Interviewer: The target is a winged helix-turn-helix domain-containing protein from Bacillota: MLNESRAELIKDGKSIGLSAKELKILSLFAHNQNQIISKEKLWDKVWGEDYVGFDNTIMVHIRKVREKLEDNPSKPEYILTIKGLGYKLAVKED

The starting design is a 90-residue minibinder: GLTLLEKLELLLKAPIGSTIEDTLIVDGKEVDLVVGKISPKYNVPPYFYFIEVIYKSKNYIFDADADKIKDAEQLKEKVIEFIREVLKEN

Predicted starting complex, target first:
């Protein structure tokens, strides 16, 4: 569970602190659950700059988010790569 | 289009942050592949290739140390090895 006002991720009863960029990324995904967010949209919404070379920065931050969110970052279940399109926060829909 | 080996040859010469993508049939099963060149500390070592396999809507990631990959054939060997490991788990 994401606490945006405290920049914290609540996981298994534990509070995990988030950096400013990690918070922006998780908030964007949380407001767009089960929707694909392209690398270009992710860059625009989180960094907001027209900057060459953003792919490495995005990949590094996705990995940092996975390290905090996923039980196993090498087999992510929540932040998924959608080949050719971008990334998605997968949540169970009822 | 380019073969997987040709795409990996391009990736070895590509700048950090570059990726290649492919869809492969391995042992009769279709998998999606993303391989990227990444620097976690931004422009300083270590550099590595992440190998991301997508199979049955699940993601699997293996990091290969760039210092131990001498050419595209070695990288392809790591990619196929990892794909087969993923397939064995499923």
């Amino acid at each position: 569970m994401l606490n945006e006002s405290r920049a914290e991720l609540i996981k298994d009863g534990k509070s995990i602190g988030l950096s400013a960029k990690e918070l922006k990324i998780l908030s964007l995904f949380a407001h767009n659950q089960n929707q694909i967010i392209s690398k270009e949209k992710l860059w625009d919404k989180v960094w907001g700059e027209d900057y060459v070379g953003f792919d490495n920065t995005i990949m590094v931050h996705i990995r940092k988010v996975r390290e905090k969110l996923e039980d196993n970052p090498s087999k992510p279940e929540y932040i998924l790569t959608i080949k050719g399109l971008g990334y998605k926060l997968a949540v169970k829909e009822d | 289009g380019l073969t997987l080996l040709e795409k990996l040859e391009l990736l070895l010469k590509a700048p950090i942050g570059s990726t290649i993508e492919d869809t492969l049939i391995v042992d009769g099963k279709e998998v999606d592949l993303v391989v990227g060149k990444i620097s976690p500390k931004y422009n300083v070592p270590p550099y590595f290739y992440f190998i991301e396999v997508i199979y049955k809507s699940k993601n699997y990631i293996f990091d290969a140390d760039a210092d131990k990959i001498k050419d595209a054939e070695q990288l392809k060997e790591k990619v196929i090895e990892f794909i087969r490991e993923v397939l064995k788990e499923n």

How does it sit?

Designer: Its four-stranded sheet lies against the target's helical residues N56, M59, V60, R63 and R66, and against the loops and strand from S74 to G84. Both the structures and the verdicts on binding come from computation, with nothing measured.

Interviewer: Take the binder replacement D63→M. The aspartate, in strand 4, forms a salt bridge with target R63.

Designer: The modelled interaction gets weaker, and the variant has no reliable placement. Methionine is uncharged, so losing the ion pair is the likely cause.

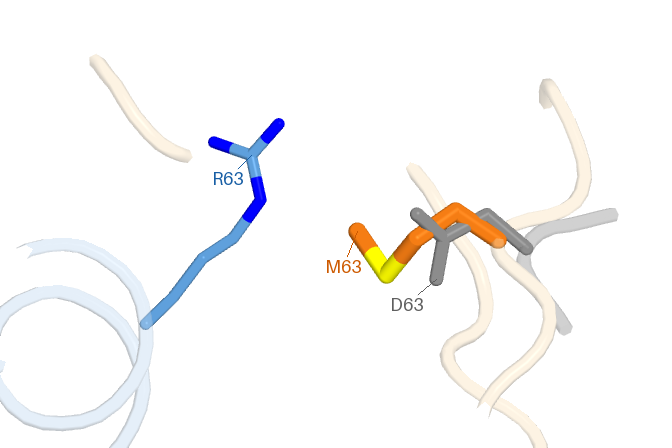
D63→M beside target R63, with the old side chain gray, the new one orange and target residues blue. Throughout, dashed lines are the polar contacts of just the one model drawn; the discussion ignores those that don't recur across predictions.

Interviewer: What about I38→Y in strand 2, where isoleucine rests against target M59 and V60?

Designer: That is predicted to be harmful. Tyrosine keeps M59 and hydrogen-bonds to target R63, but leaves V60. The large ring may suit this hydrophobic patch less well.

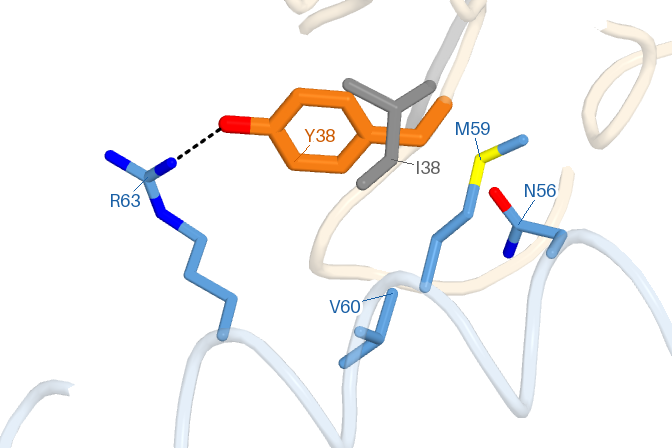
I38→Y with target N56, M59, V60 and R63.

Interviewer: Now E21→K, Y42→K, E52→Q and E89→P together. The glutamates meet target K83, R66 and K75 respectively, while the tyrosine contacts target T57, V60 and H61.

Designer: Predicted binding falls sharply, with no trustworthy arrangement. Stripping acids from a basic surface probably hurts, and proline can disturb a helix, but the effects can't be separated.

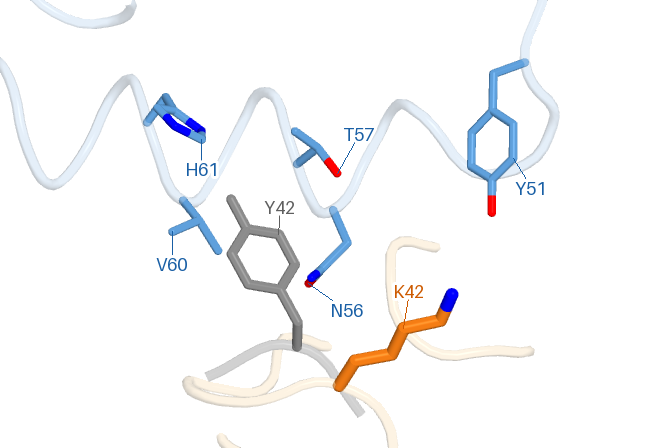
Y42→K, laid onto the earlier design's pose, near target T57, V60 and H61.

Interviewer: And I54→L, where strand 3 touches target T81?

Designer: It is predicted to be harmless. Leucine makes the same contact, so either hydrophobic shape seems to serve. Isoleucine stays.

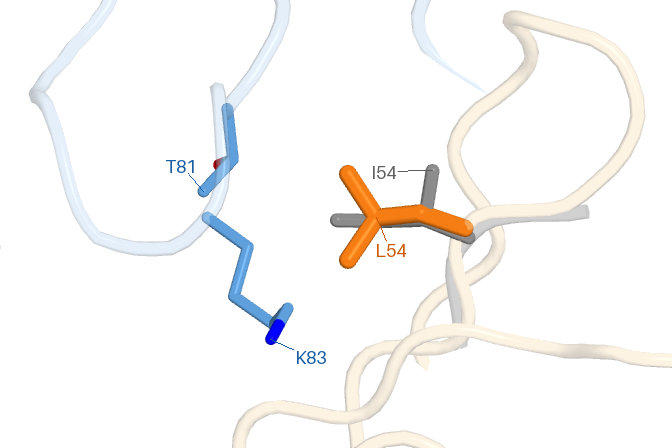
I54→L with target T81 and K83.

Interviewer: D22→E lengthens a strand 1 acid that only grazes target K83.

Designer: The modelled interaction hardly changes. Glutamate keeps the charge and the marginal contact, and is not adopted.

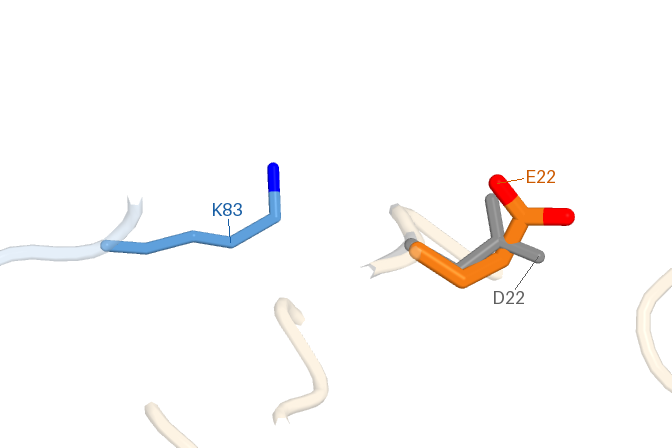
D22→E near target K83.

Interviewer: What does D32→R do? This strand 2 aspartate forms a salt bridge with target K83.

Designer: It is predicted to be very harmful, leaving no dependable model of the complex. Arginine presumably turns attraction to the lysine into repulsion.

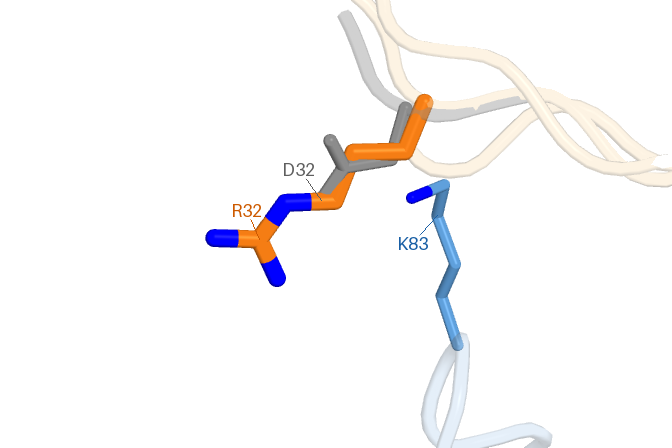
D32→R beside target K83.

Interviewer: Consider I16→K, V34→I, I38→Y and N59→H. In order, the old residues touch target N56, K83, the M59–V60 patch, and P76 and L80, with the asparagine also hydrogen-bonding to target T81's backbone.

Designer: Together they leave predicted binding about level and are not kept. I34 and H59 gain contact with target T81, while the backbone hydrogen bond and binder E52's salt bridge disappear. Since I38→Y alone is unfavorable, something here may compensate.

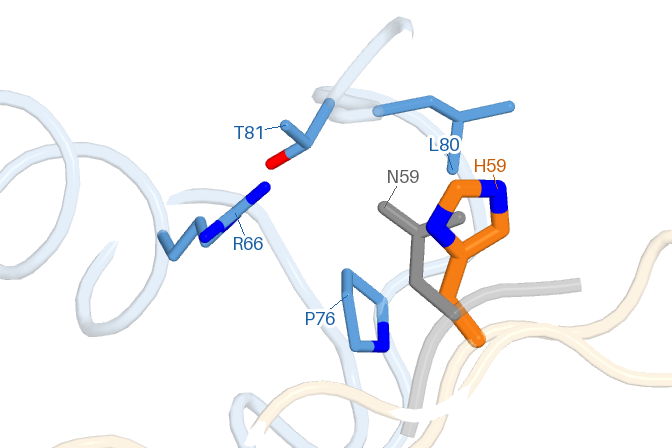
N59→H with target R66, P76, L80 and T81.

Interviewer: Suppose strand 4 gets only N59→Q, at that same spot beside target P76, L80 and T81.

Designer: The modelled interaction gets stronger, making this the best design so far. Glutamine keeps the backbone hydrogen bond and also lies against T81. Its extra length probably improves the fit, even though binder E52 loses its salt bridge to target R66.

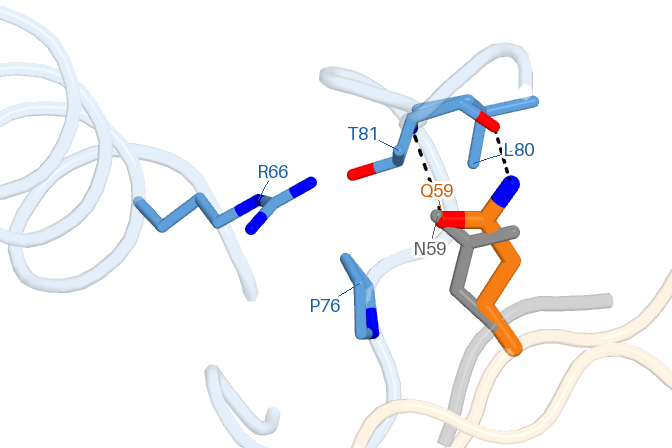
N59→Q with target R66, P76, L80 and T81.

Interviewer: On that design comes P40→E, at a loop proline that just brushes target V60.

Designer: It is predicted to be helpful and joins Q59 in the best design so far. Glutamate only skims target V60 and R63, while binder T19 gains contact with target M59, and binder N43 with target N56. An acid near arginine or a more flexible loop might help, but the contacts don't settle it.

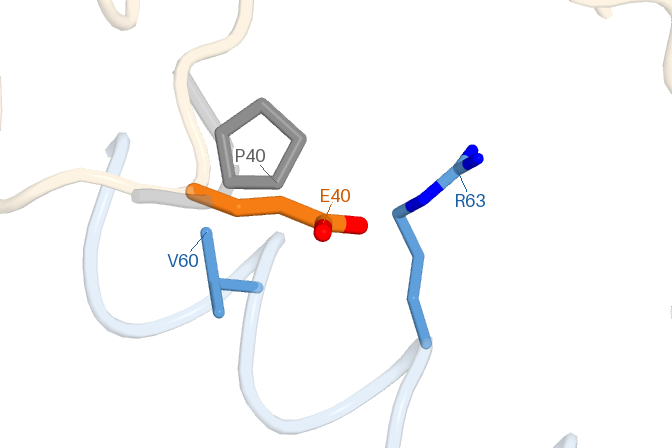
P40→E near target V60 and R63.

Interviewer: How about S57→E, at a loop position with no lasting target contact?

Designer: Predicted binding is essentially unchanged, so serine stays. Glutamate makes no steady contact either. Binder N43 lets go of target N56, suggesting that contact is dispensable.

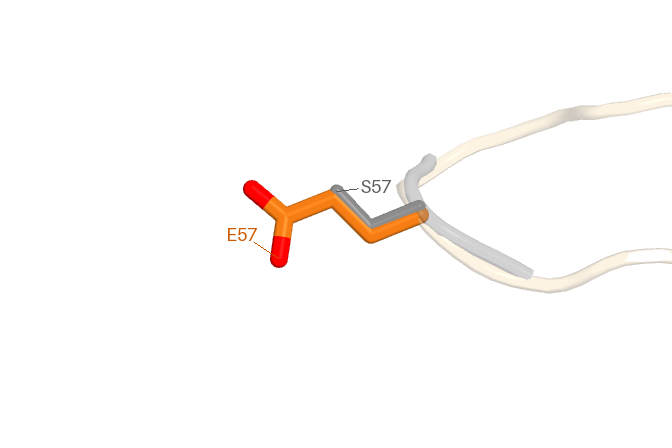
S57→E, with no target residue close enough to be drawn.

Interviewer: Back at the isoleucine against target M59 and V60, what does I38→L do?

Designer: It weakens the modelled interaction. Leucine touches target N56 and M59 but, like tyrosine, misses V60. Isoleucine's shape seems to fit better, and its branching near the backbone also suits a strand.

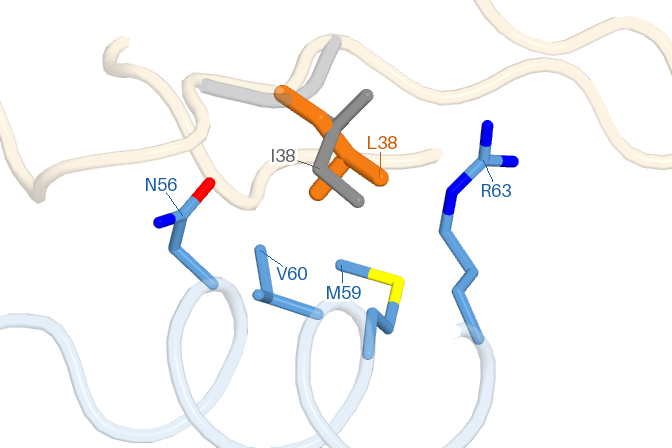
I38→L with target N56, M59, V60 and R63.

Interviewer: Take E21→Q, D32→N, N43→M and F48→D together. Both acids meet target K83, N43 hydrogen-bonds to target N56, and F48 lies against target R63.

Designer: The set is predicted to be very harmful, and no convincing placement emerges. Neutralizing both partners of K83 is a plausible cause, though losing the aromatic ring could matter too.

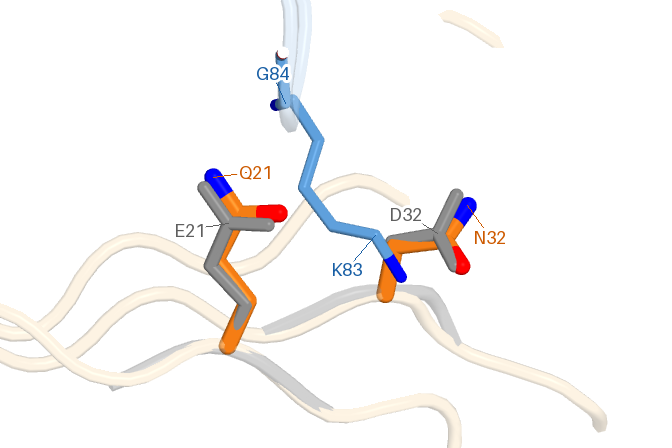
E21→Q and D32→N, laid onto the earlier design's pose, with target K83 and G84.

Interviewer: And E21→K alone? This strand 1 glutamate touches target K83 and hydrogen-bonds to the backbone of G84.

Designer: The modelled interaction gets much weaker. Lysine still touches K83 but loses the hydrogen bond. It cannot accept one as glutamate does, and its positive charge is probably unwelcome here.

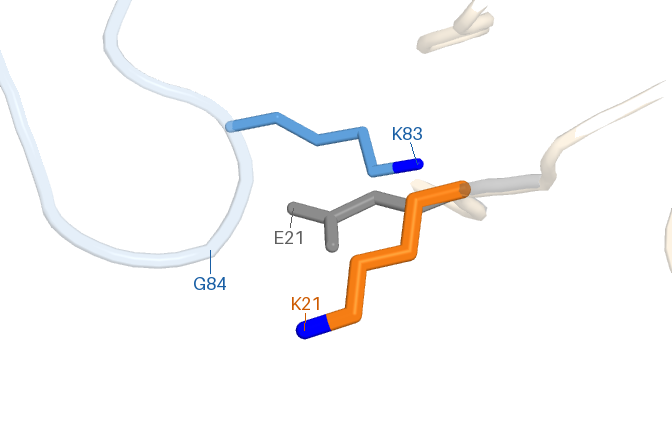
E21→K with target K83 and G84.

Interviewer: In strand 3, E52→R replaces a glutamate that touches and hydrogen-bonds to target T81.

Designer: A large loss of binding is predicted, and the binder's position becomes uncertain. Arginine likely disrupts the T81 bond while bringing bulk and positive charge near target R66.

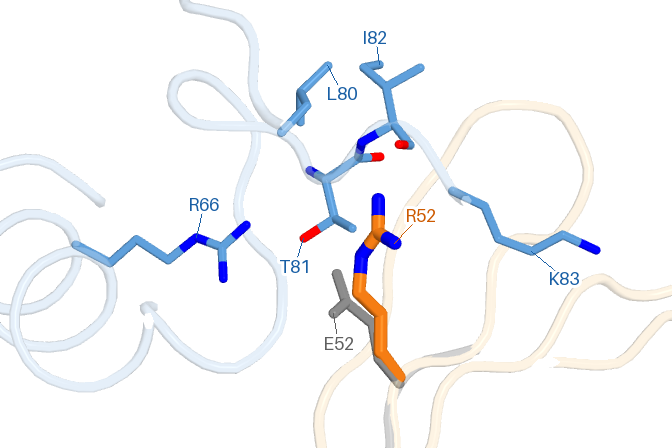
E52→R, laid onto the earlier design's pose, near target R66, T81 and K83.

Interviewer: What happens with Y60→R, where a strand 4 tyrosine lies along target K75?

Designer: It is predicted to be severely harmful. Arginine keeps the contact but puts two positive charges close together. The neutral ring can presumably cover the lysine's hydrocarbon stem without that repulsion.

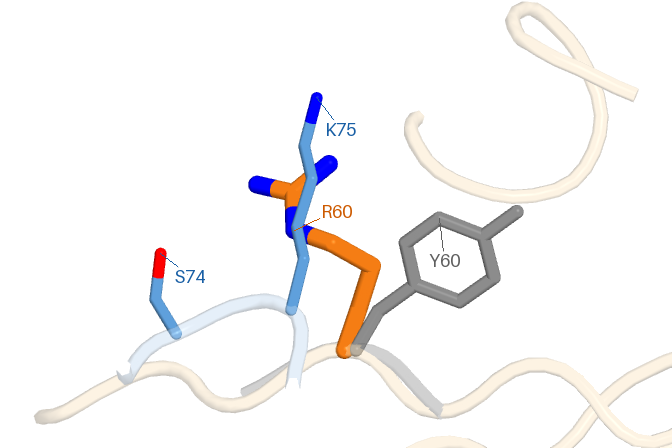
Y60→R with target S74 and K75.

Interviewer: Next, I16→V, T19→S, I38→L and Q59→N. The old residues touch target N56, M59, the M59–V60 patch, and P76, L80 and T81, respectively.

Designer: Modelled binding drops steeply. S19 scarcely reaches target M59, N59 keeps only its hydrogen bond at target T81, and binder D32 loses its salt bridge. Leucine at 38 and asparagine at 59 each fare worse in single comparisons, so both probably contribute.

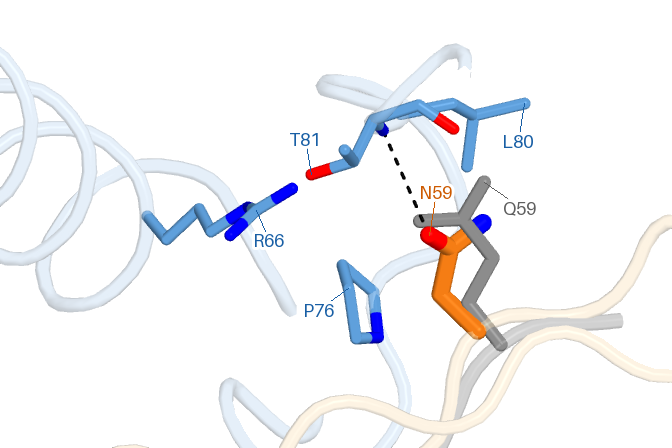
Q59→N with target R66, P76, L80 and T81.

Interviewer: What of E21→Q, S39→G, E52→M and I61→M? The glutamates hydrogen-bond to target G84 and T81, and S39's backbone to target N56. I61 pairs backbones with target S74 and touches P76.

Designer: The modelled interaction is far weaker. The bonds to G84, N56 and S74 survive, but M52 loses the T81 hydrogen bond and M61 leaves P76. Those losses and the missing negative charges may share responsibility.

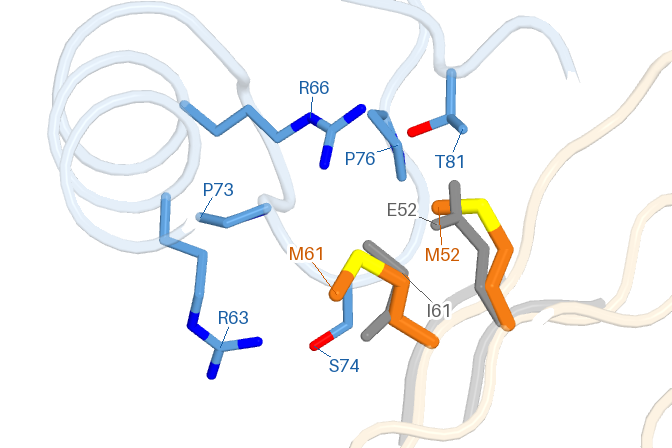
I61→M and E52→M with target R66, S74, P76 and T81.

Interviewer: Consider T19→S, Y42→G, F50→Q and L87→I. T19 and F50 touch target M59, while Y42, in this design, and L87 have no steady contact.

Designer: The combination is predicted to be helpful and is carried forward. Q50 hydrogen-bonds to target R63, and G42's backbone to target N56. S19 only grazes target K39, and I87 stays clear. The new bonds may explain the gain, but no replacement is isolated. Binder I38 also trades target V60 for R63, so touching V60 seems not to be essential.

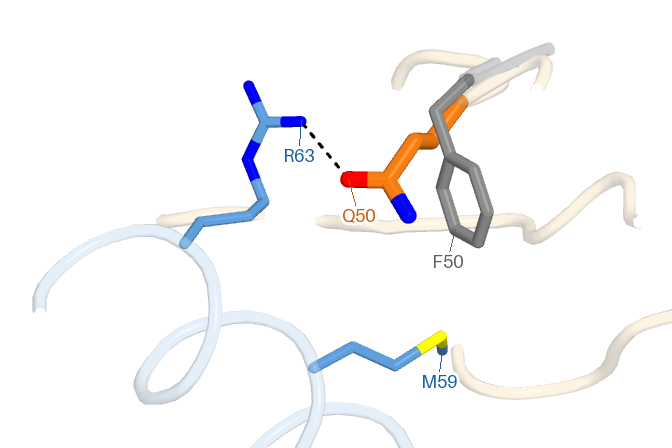
F50→Q with target M59 and R63.

Interviewer: Which design is best overall?

Designer: That last variant, carrying T19→S, P40→E, Y42→G, F50→Q, N59→Q and L87→I: GLTLLEKLELLLKAPIGSSIEDTLIVDGKEVDLVVGKISEKGNVPPYFYQIEVIYKSKQYIFDADADKIKDAEQLKEKVIEFIREVIKEN

It is predicted to bind far better than the start, with a confidently modelled interface. Binder E52 again pairs with target R66, and binder E40 forms a salt bridge with target R63, though it sits near the like-charged target E67.

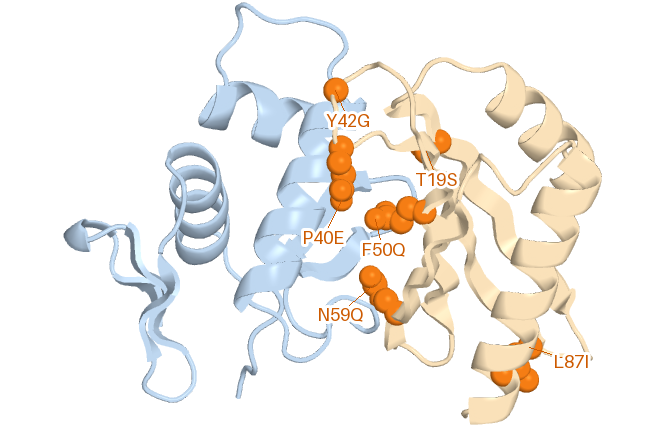
The final complex, with the target pale blue, the binder pale orange and side chains that differ from the start as orange spheres.

Interviewer: So what does this target want from a binder?

Designer: The predictions favor acids facing its basic residues: binder E21 and D32 at target K83, E52 between target R66 and T81, and D63 and E40 at target R63. Binder E89 also pairs with target K75, though it is never changed alone.

They favor close fit too: isoleucine at 38 against target M59, tyrosine at 60 along target K75, and glutamine at 59, long enough to touch target T81 while bonding to its backbone. Binder I61's backbone pairing with target S74, Q50's bond to target R63 and G42's to target N56 round out the interface, with their individual worth unknown.

Binder positions 22, 54 and 57 tolerate the replacements tried. What the predictions disfavor is positive charge at 21, 32, 52 or 60, trading the acid at 63 for methionine, and exchanging isoleucine 38 for leucine or tyrosine.